A minibinder for the ENTH domain of human Huntingtin-interacting protein 1-related protein

Here is the target domain: EREQFDKTQAISISKAINTQEAPVKEKHARRIILGTHHEKGAFTFWSYAIGLPLPSSSILSWKFCHVLHKVLRDGHPNVLHDCQRYRSNIREIGDLWGHLHDRYGQLVNVYTKLLLTKISFHLKHPQFP

And here is our 79-residue starting binder: GPRIEEYMKYLPPDERKKLERYLEAHKNGEVDEELEKEFEDLVYYMIVSGNPKIRQLAKEVLKLRPDIYEDFEDLLPNQ

The site is a helical surface where the target's Phe5, Thr8 and Leu34 lie beside its positively charged Lys27, Arg30 and Arg31. The binder meets it mainly with helices 3 and 5. All structures and outcomes here are computed, so real binding may differ. Each variant is compared with its parent, the best design so far.

We begin with Asp41Leu and Ile47Val in helix 3 and Glu70Ala in helix 5. This variant is predicted to bind better and becomes the parent. Asp41 touched target Leu34 and formed a salt bridge with Arg30; leucine instead rests against target His37. The binder shifts, and its Glu40 takes over both old contacts. The other mutated positions make little contact, but we cannot apportion the credit.

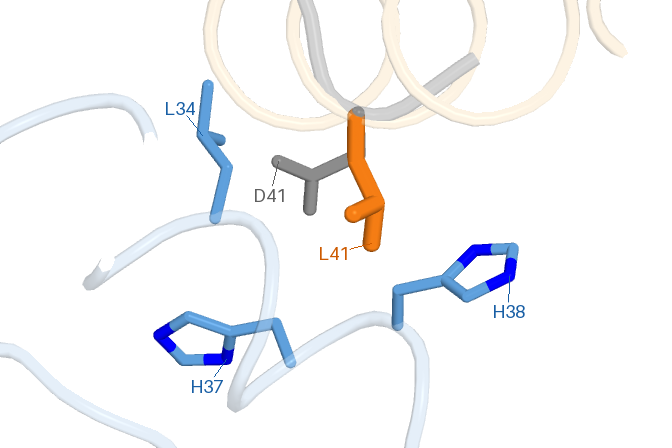
Asp41Leu, old side chain gray and new orange, with target Leu34, His37 and His38 in blue. Here and below, any dashes link polar atoms that lie close in one sampled model; the text counts only contacts that most of the models share.

Next come Tyr10Glu in helix 1, Glu40Gln in helix 3 and Phe72Trp in helix 5, together predicted to be very harmful. No reliable complex emerges. Glutamine cannot keep the salt bridge to target Arg30, but either companion mutation could be responsible.

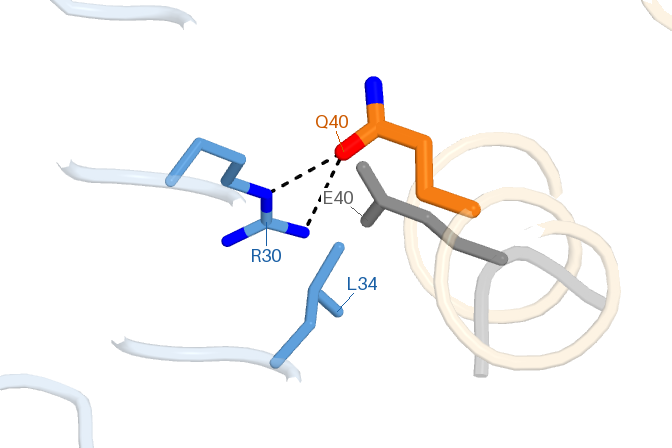
Glu40Gln, with target Arg30 and Leu34.

Tyr45Thr in helix 3, with Phe72Gln, is predicted to be harmless, and the parent stays. Threonine hydrogen-bonds to target His38, which tyrosine only grazed, while binder position 72 still just brushes target Arg31. A new hydrogen bond need not bring a net gain.

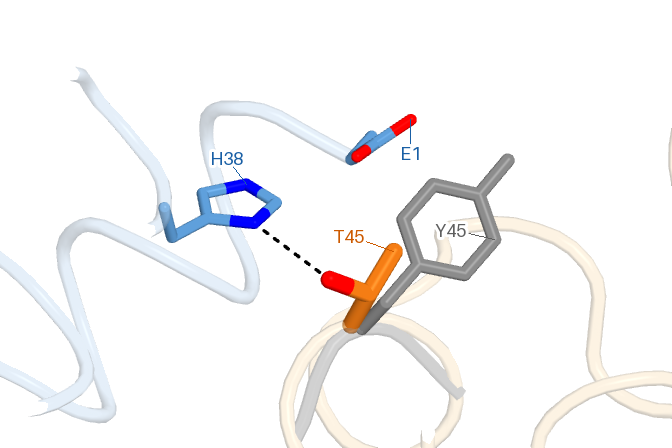
Tyr45Thr, with target Glu1 and His38.

Tyr44Phe, alone in helix 3, is predicted to be helpful, and we carry it forward. The ring keeps target Phe5, Leu34, Gly35 and His38 as neighbors and loses Thr8. Perhaps the hydroxyl, lacking a steady hydrogen bond in this parent, was costly to bury.

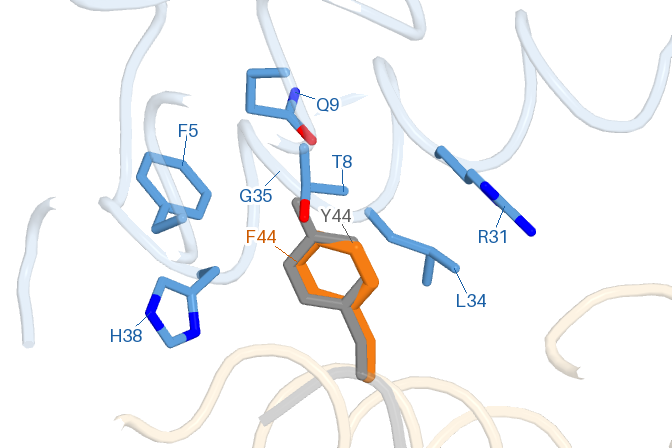
Tyr44Phe among target Phe5, Leu34, Gly35 and His38.

With Val47Tyr and Val48Met in helix 3, predicted binding is far worse. The binder cannot be placed with confidence. Its Val48 sat against target Phe5 and Thr8, and its Val47 skimmed target Gln4, so larger side chains may crowd this spot.

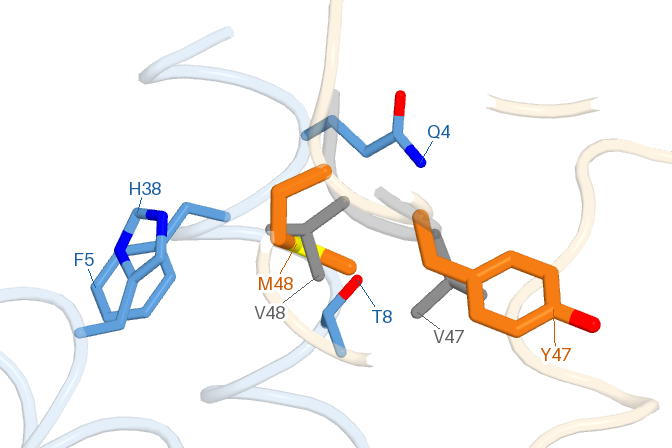
Val48Met and Val47Tyr, with target Gln4, Phe5, Thr8 and His38.

Combining Phe44Tyr, Val47Thr and the loop mutation Ser49Leu is predicted to do great harm. Binder positions 47 and 49 had only glancing contact with target Gln4, and without a dependable new structure the cause stays open.

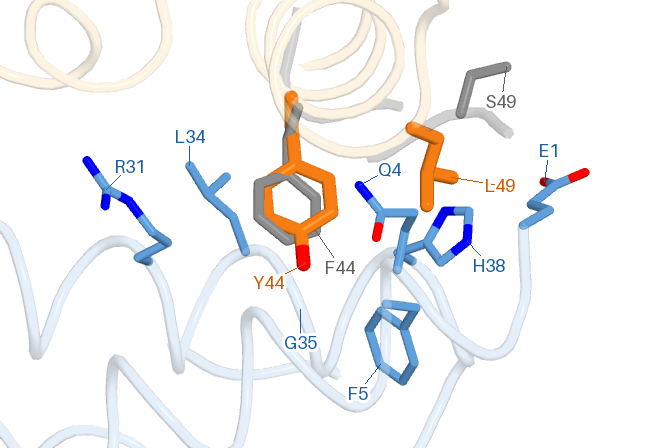
Phe44Tyr and Ser49Leu, with target Gln4, Phe5, Leu34 and His38.

Gly50Ala, in the same loop, is predicted to bind worse. A faint contact moves from target Glu1 to Arg2, and binder Glu40 leaves target Leu34. These small changes do not clearly explain the loss.

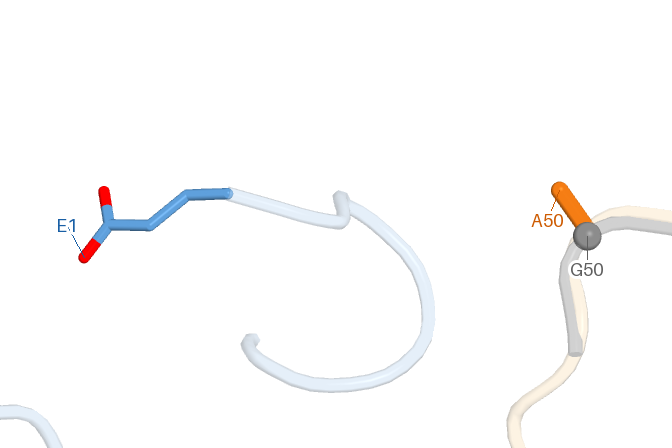
Gly50Ala, with target Glu1.

Now take Asp14Glu in helix 2, with Glu40Gln and Gly50Lys. Predicted binding is about level, so we keep the parent. The binder sits differently, however: its residue 40 trades target Arg30 and Leu34 for Pro23, its Lys50 grazes target Gln106, and its residue 14 stays clear. The new arrangement may offset the lost salt bridge.

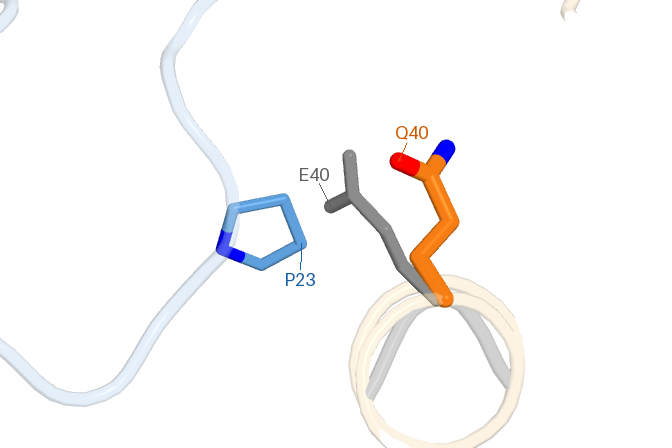
Glu40Gln, with target Pro23.

A variant carrying Leu41Asp, Val47Ile and Phe72Trp is predicted to bind far worse. It finds no convincing placement. Restoring a charge where leucine met target His37 may hurt, though the same tryptophan also appeared in an earlier large loss.

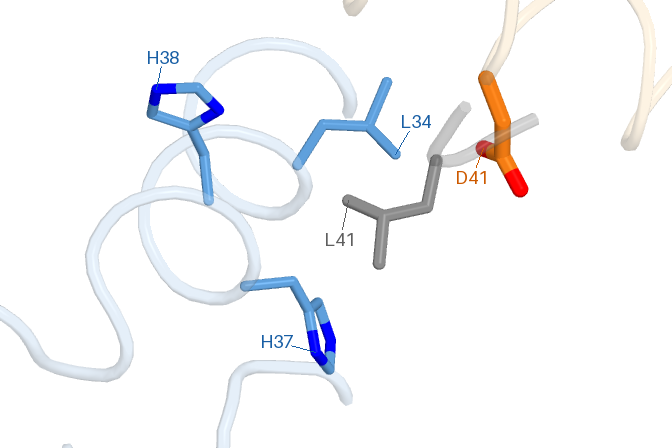
Leu41Asp, with target Leu34, His37 and His38.

Tyr45Trp, joined by Asp74Gln and Leu75Trp in helix 5, is predicted to be very harmful. In the parent, Tyr45 lies against target His38, Asp74 pairs with target Lys27 and Arg31, and Leu75 nestles against target Thr8 and Arg31. The new complex is too uncertain to read, but lost charge and added bulk are both plausible causes.

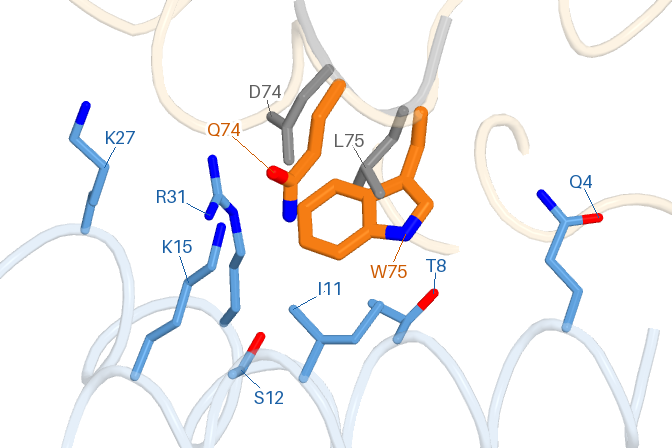
Leu75Trp and Asp74Gln, with target Thr8, Ile11, Lys27 and Arg31.

Phe44Ser with Leu75Tyr sharply weakens predicted binding. No trustworthy arrangement remains. Serine presumably cannot fill the ring's space between target Phe5 and Leu34, and tyrosine may fit poorly where leucine met target Thr8.

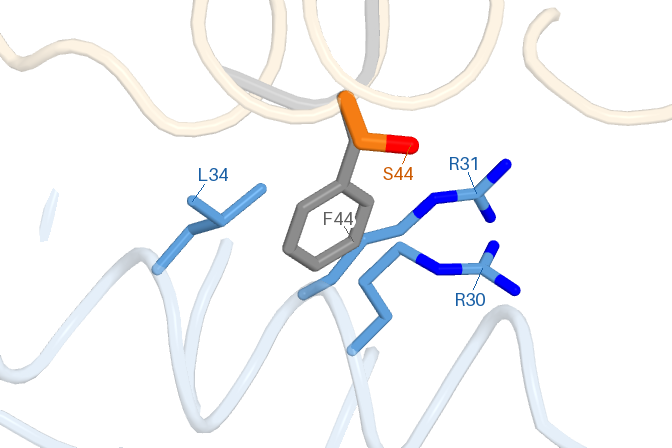
Phe44Ser, with target Arg30, Arg31 and Leu34.

The pair Leu41Gln and Phe44Tyr is predicted to be harmless, leaving the parent in place. Glutamine still lies against target His37, suggesting that this contact tolerates a neutral polar side chain, and tyrosine adds target Thr8. Binder Asp71 replaces Glu40 as the partner of target Arg30.

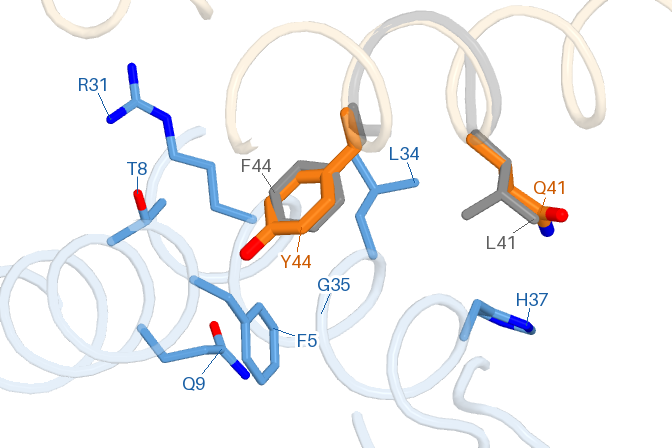
Phe44Tyr and Leu41Gln, with target Phe5, Thr8, Leu34 and His37.

On its own, Val47Ser is predicted to be harmful. Valine scarcely reached target Gln4 and serine makes no lasting contact, so the interface explains little. Valine may instead support the binder's own packing around helix 3.

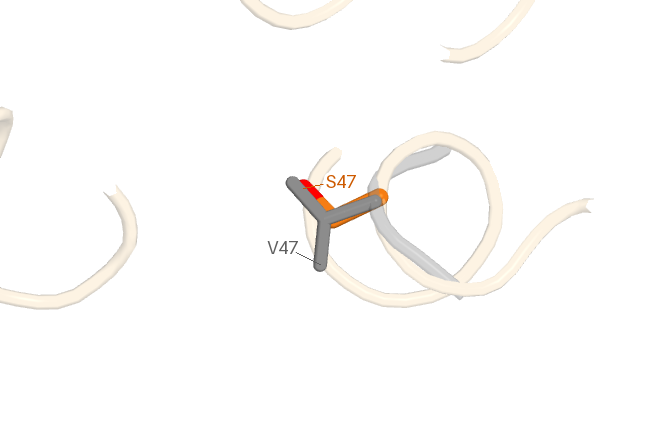
Val47Ser, with no target residue near enough to draw.

For Phe44Tyr with Gln79Asn, at the binder's tail, the prediction is worse binding. Tyrosine adds contacts with target Thr8 and Arg31, while binder residue 79 stays off the target. This fits the earlier preference for phenylalanine, though the tail mutation may contribute.

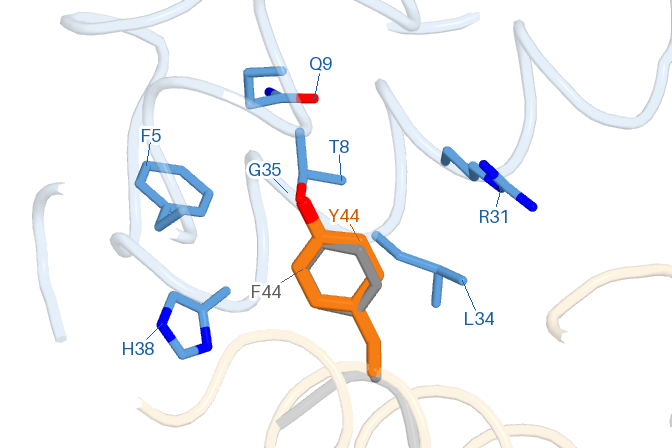
Phe44Tyr, with target Phe5, Thr8, Arg31 and Leu34.

Phe44Tyr, Phe72Gln and Leu75Glu together are predicted to bind far worse. The ring keeps its neighbors and Gln72 stays peripheral. Glu75 forms salt bridges with target Lys27 and Arg31, but binder Asp74 loses those same bridges, and leucine's contact with target Thr8 disappears. The new acid seems to displace its neighbor while sacrificing nonpolar packing.

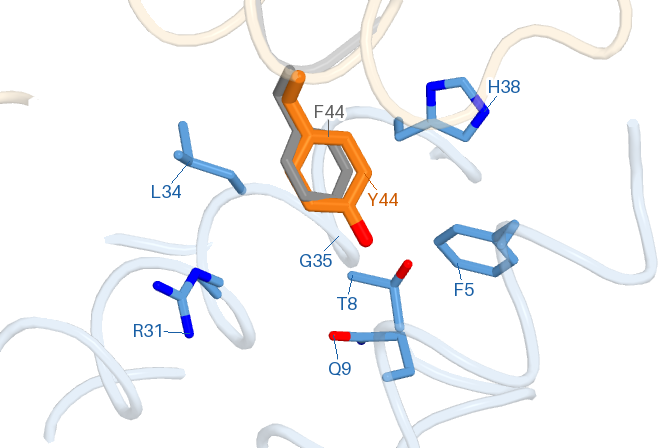
Phe44Tyr, with target Phe5, Thr8, Leu34 and His38.

Leu41Ile with Phe44Tyr is predicted to be slightly helpful, and this becomes the parent. Isoleucine keeps the contact with target His37. Tyrosine adds target Thr8 and Arg31, and here hydrogen-bonds to Gln9. Having a partner may repay the cost of burying the hydroxyl, although the two mutations' effects cannot be separated.

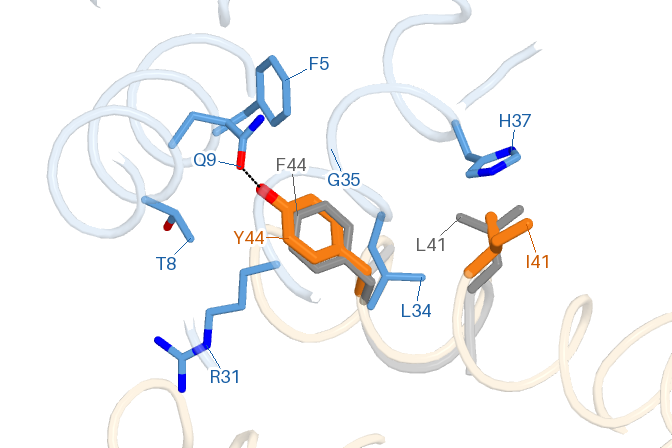
Phe44Tyr and Leu41Ile, with target Thr8, Gln9, Arg31 and His37.

Met8Ala, in helix 1, is predicted to make little difference and is not kept. Neither side chain has a steady hold on the target, and contacts elsewhere shift only modestly.

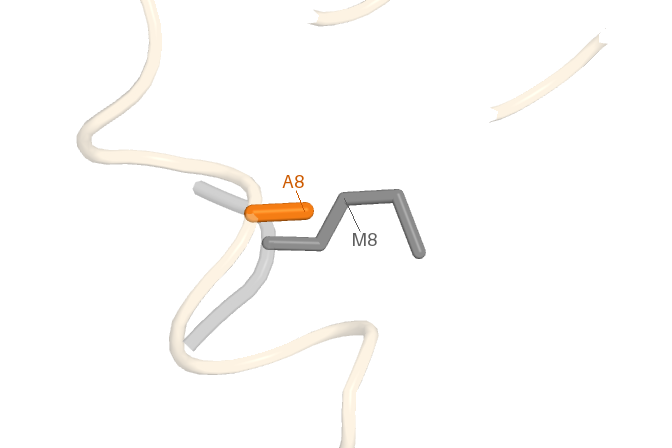
Met8Ala, with no target residue close enough to show.

Gly1Met, at the binder's amino terminus, is predicted to bind worse. Neither residue engages the target, and binder Tyr45 even gains contact with target His38, so the contacts leave this result unexplained.

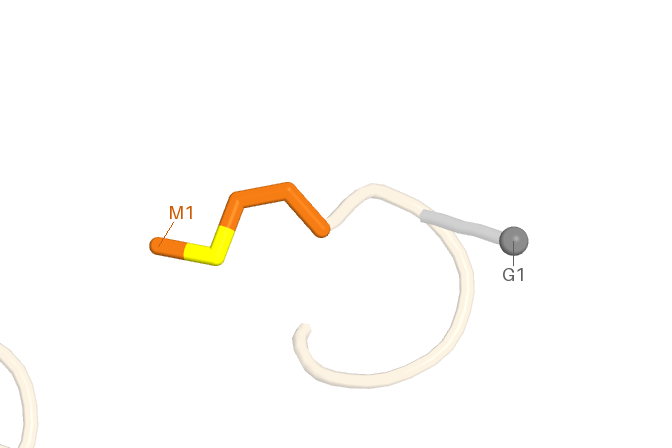
Gly1Met, with no target residue within drawing distance.

The best design overall is therefore the Leu41Ile and Phe44Tyr variant, which differs from the start by Asp41Ile, Ile47Val and Glu70Ala. It is predicted to bind far better than the start, with moderate confidence in its interface.

Here is its sequence: GPRIEEYMKYLPPDERKKLERYLEAHKNGEVDEELEKEFEILVYYMVVSGNPKIRQLAKEVLKLRPDIYADFEDLLPNQ

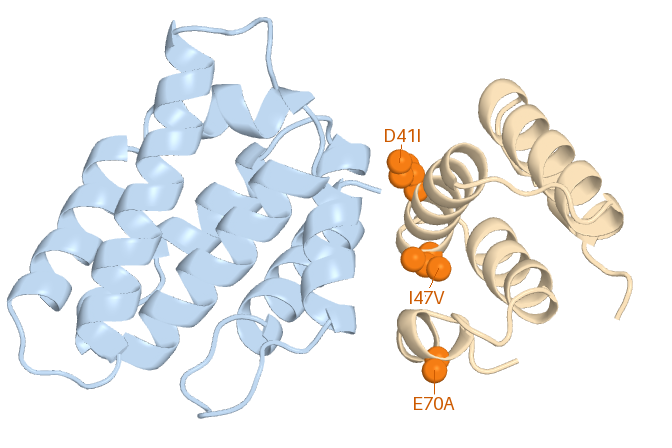
The final complex, target pale blue and binder pale orange, with side chains changed from the start as orange spheres.

So what does this target want? On binder helix 3, the predictions favor an aromatic ring at position 44, set among target Phe5, Leu34, Gly35 and His38: phenylalanine, or tyrosine when its hydroxyl reaches target Gln9. They favor an uncharged residue at binder position 41 against target His37, with isoleucine in the best design. That design also holds valine at 48, against target Phe5 and Thr8, and at 47, where it seems to matter despite little contact.

On helix 5, the favored arrangement has binder Asp71 facing target Arg30, binder Asp74 bridging target Lys27 and Arg31, and binder Leu75 against target Thr8 and Arg31.

In the binder, the predictions argue against serine at 47, alanine at 50 and methionine at 1. More tentatively, because these mutations came in groups, they discourage removing the ring at 44, placing an acid at 41 or 75, and adding bulk at 47, 48, 72 or 75.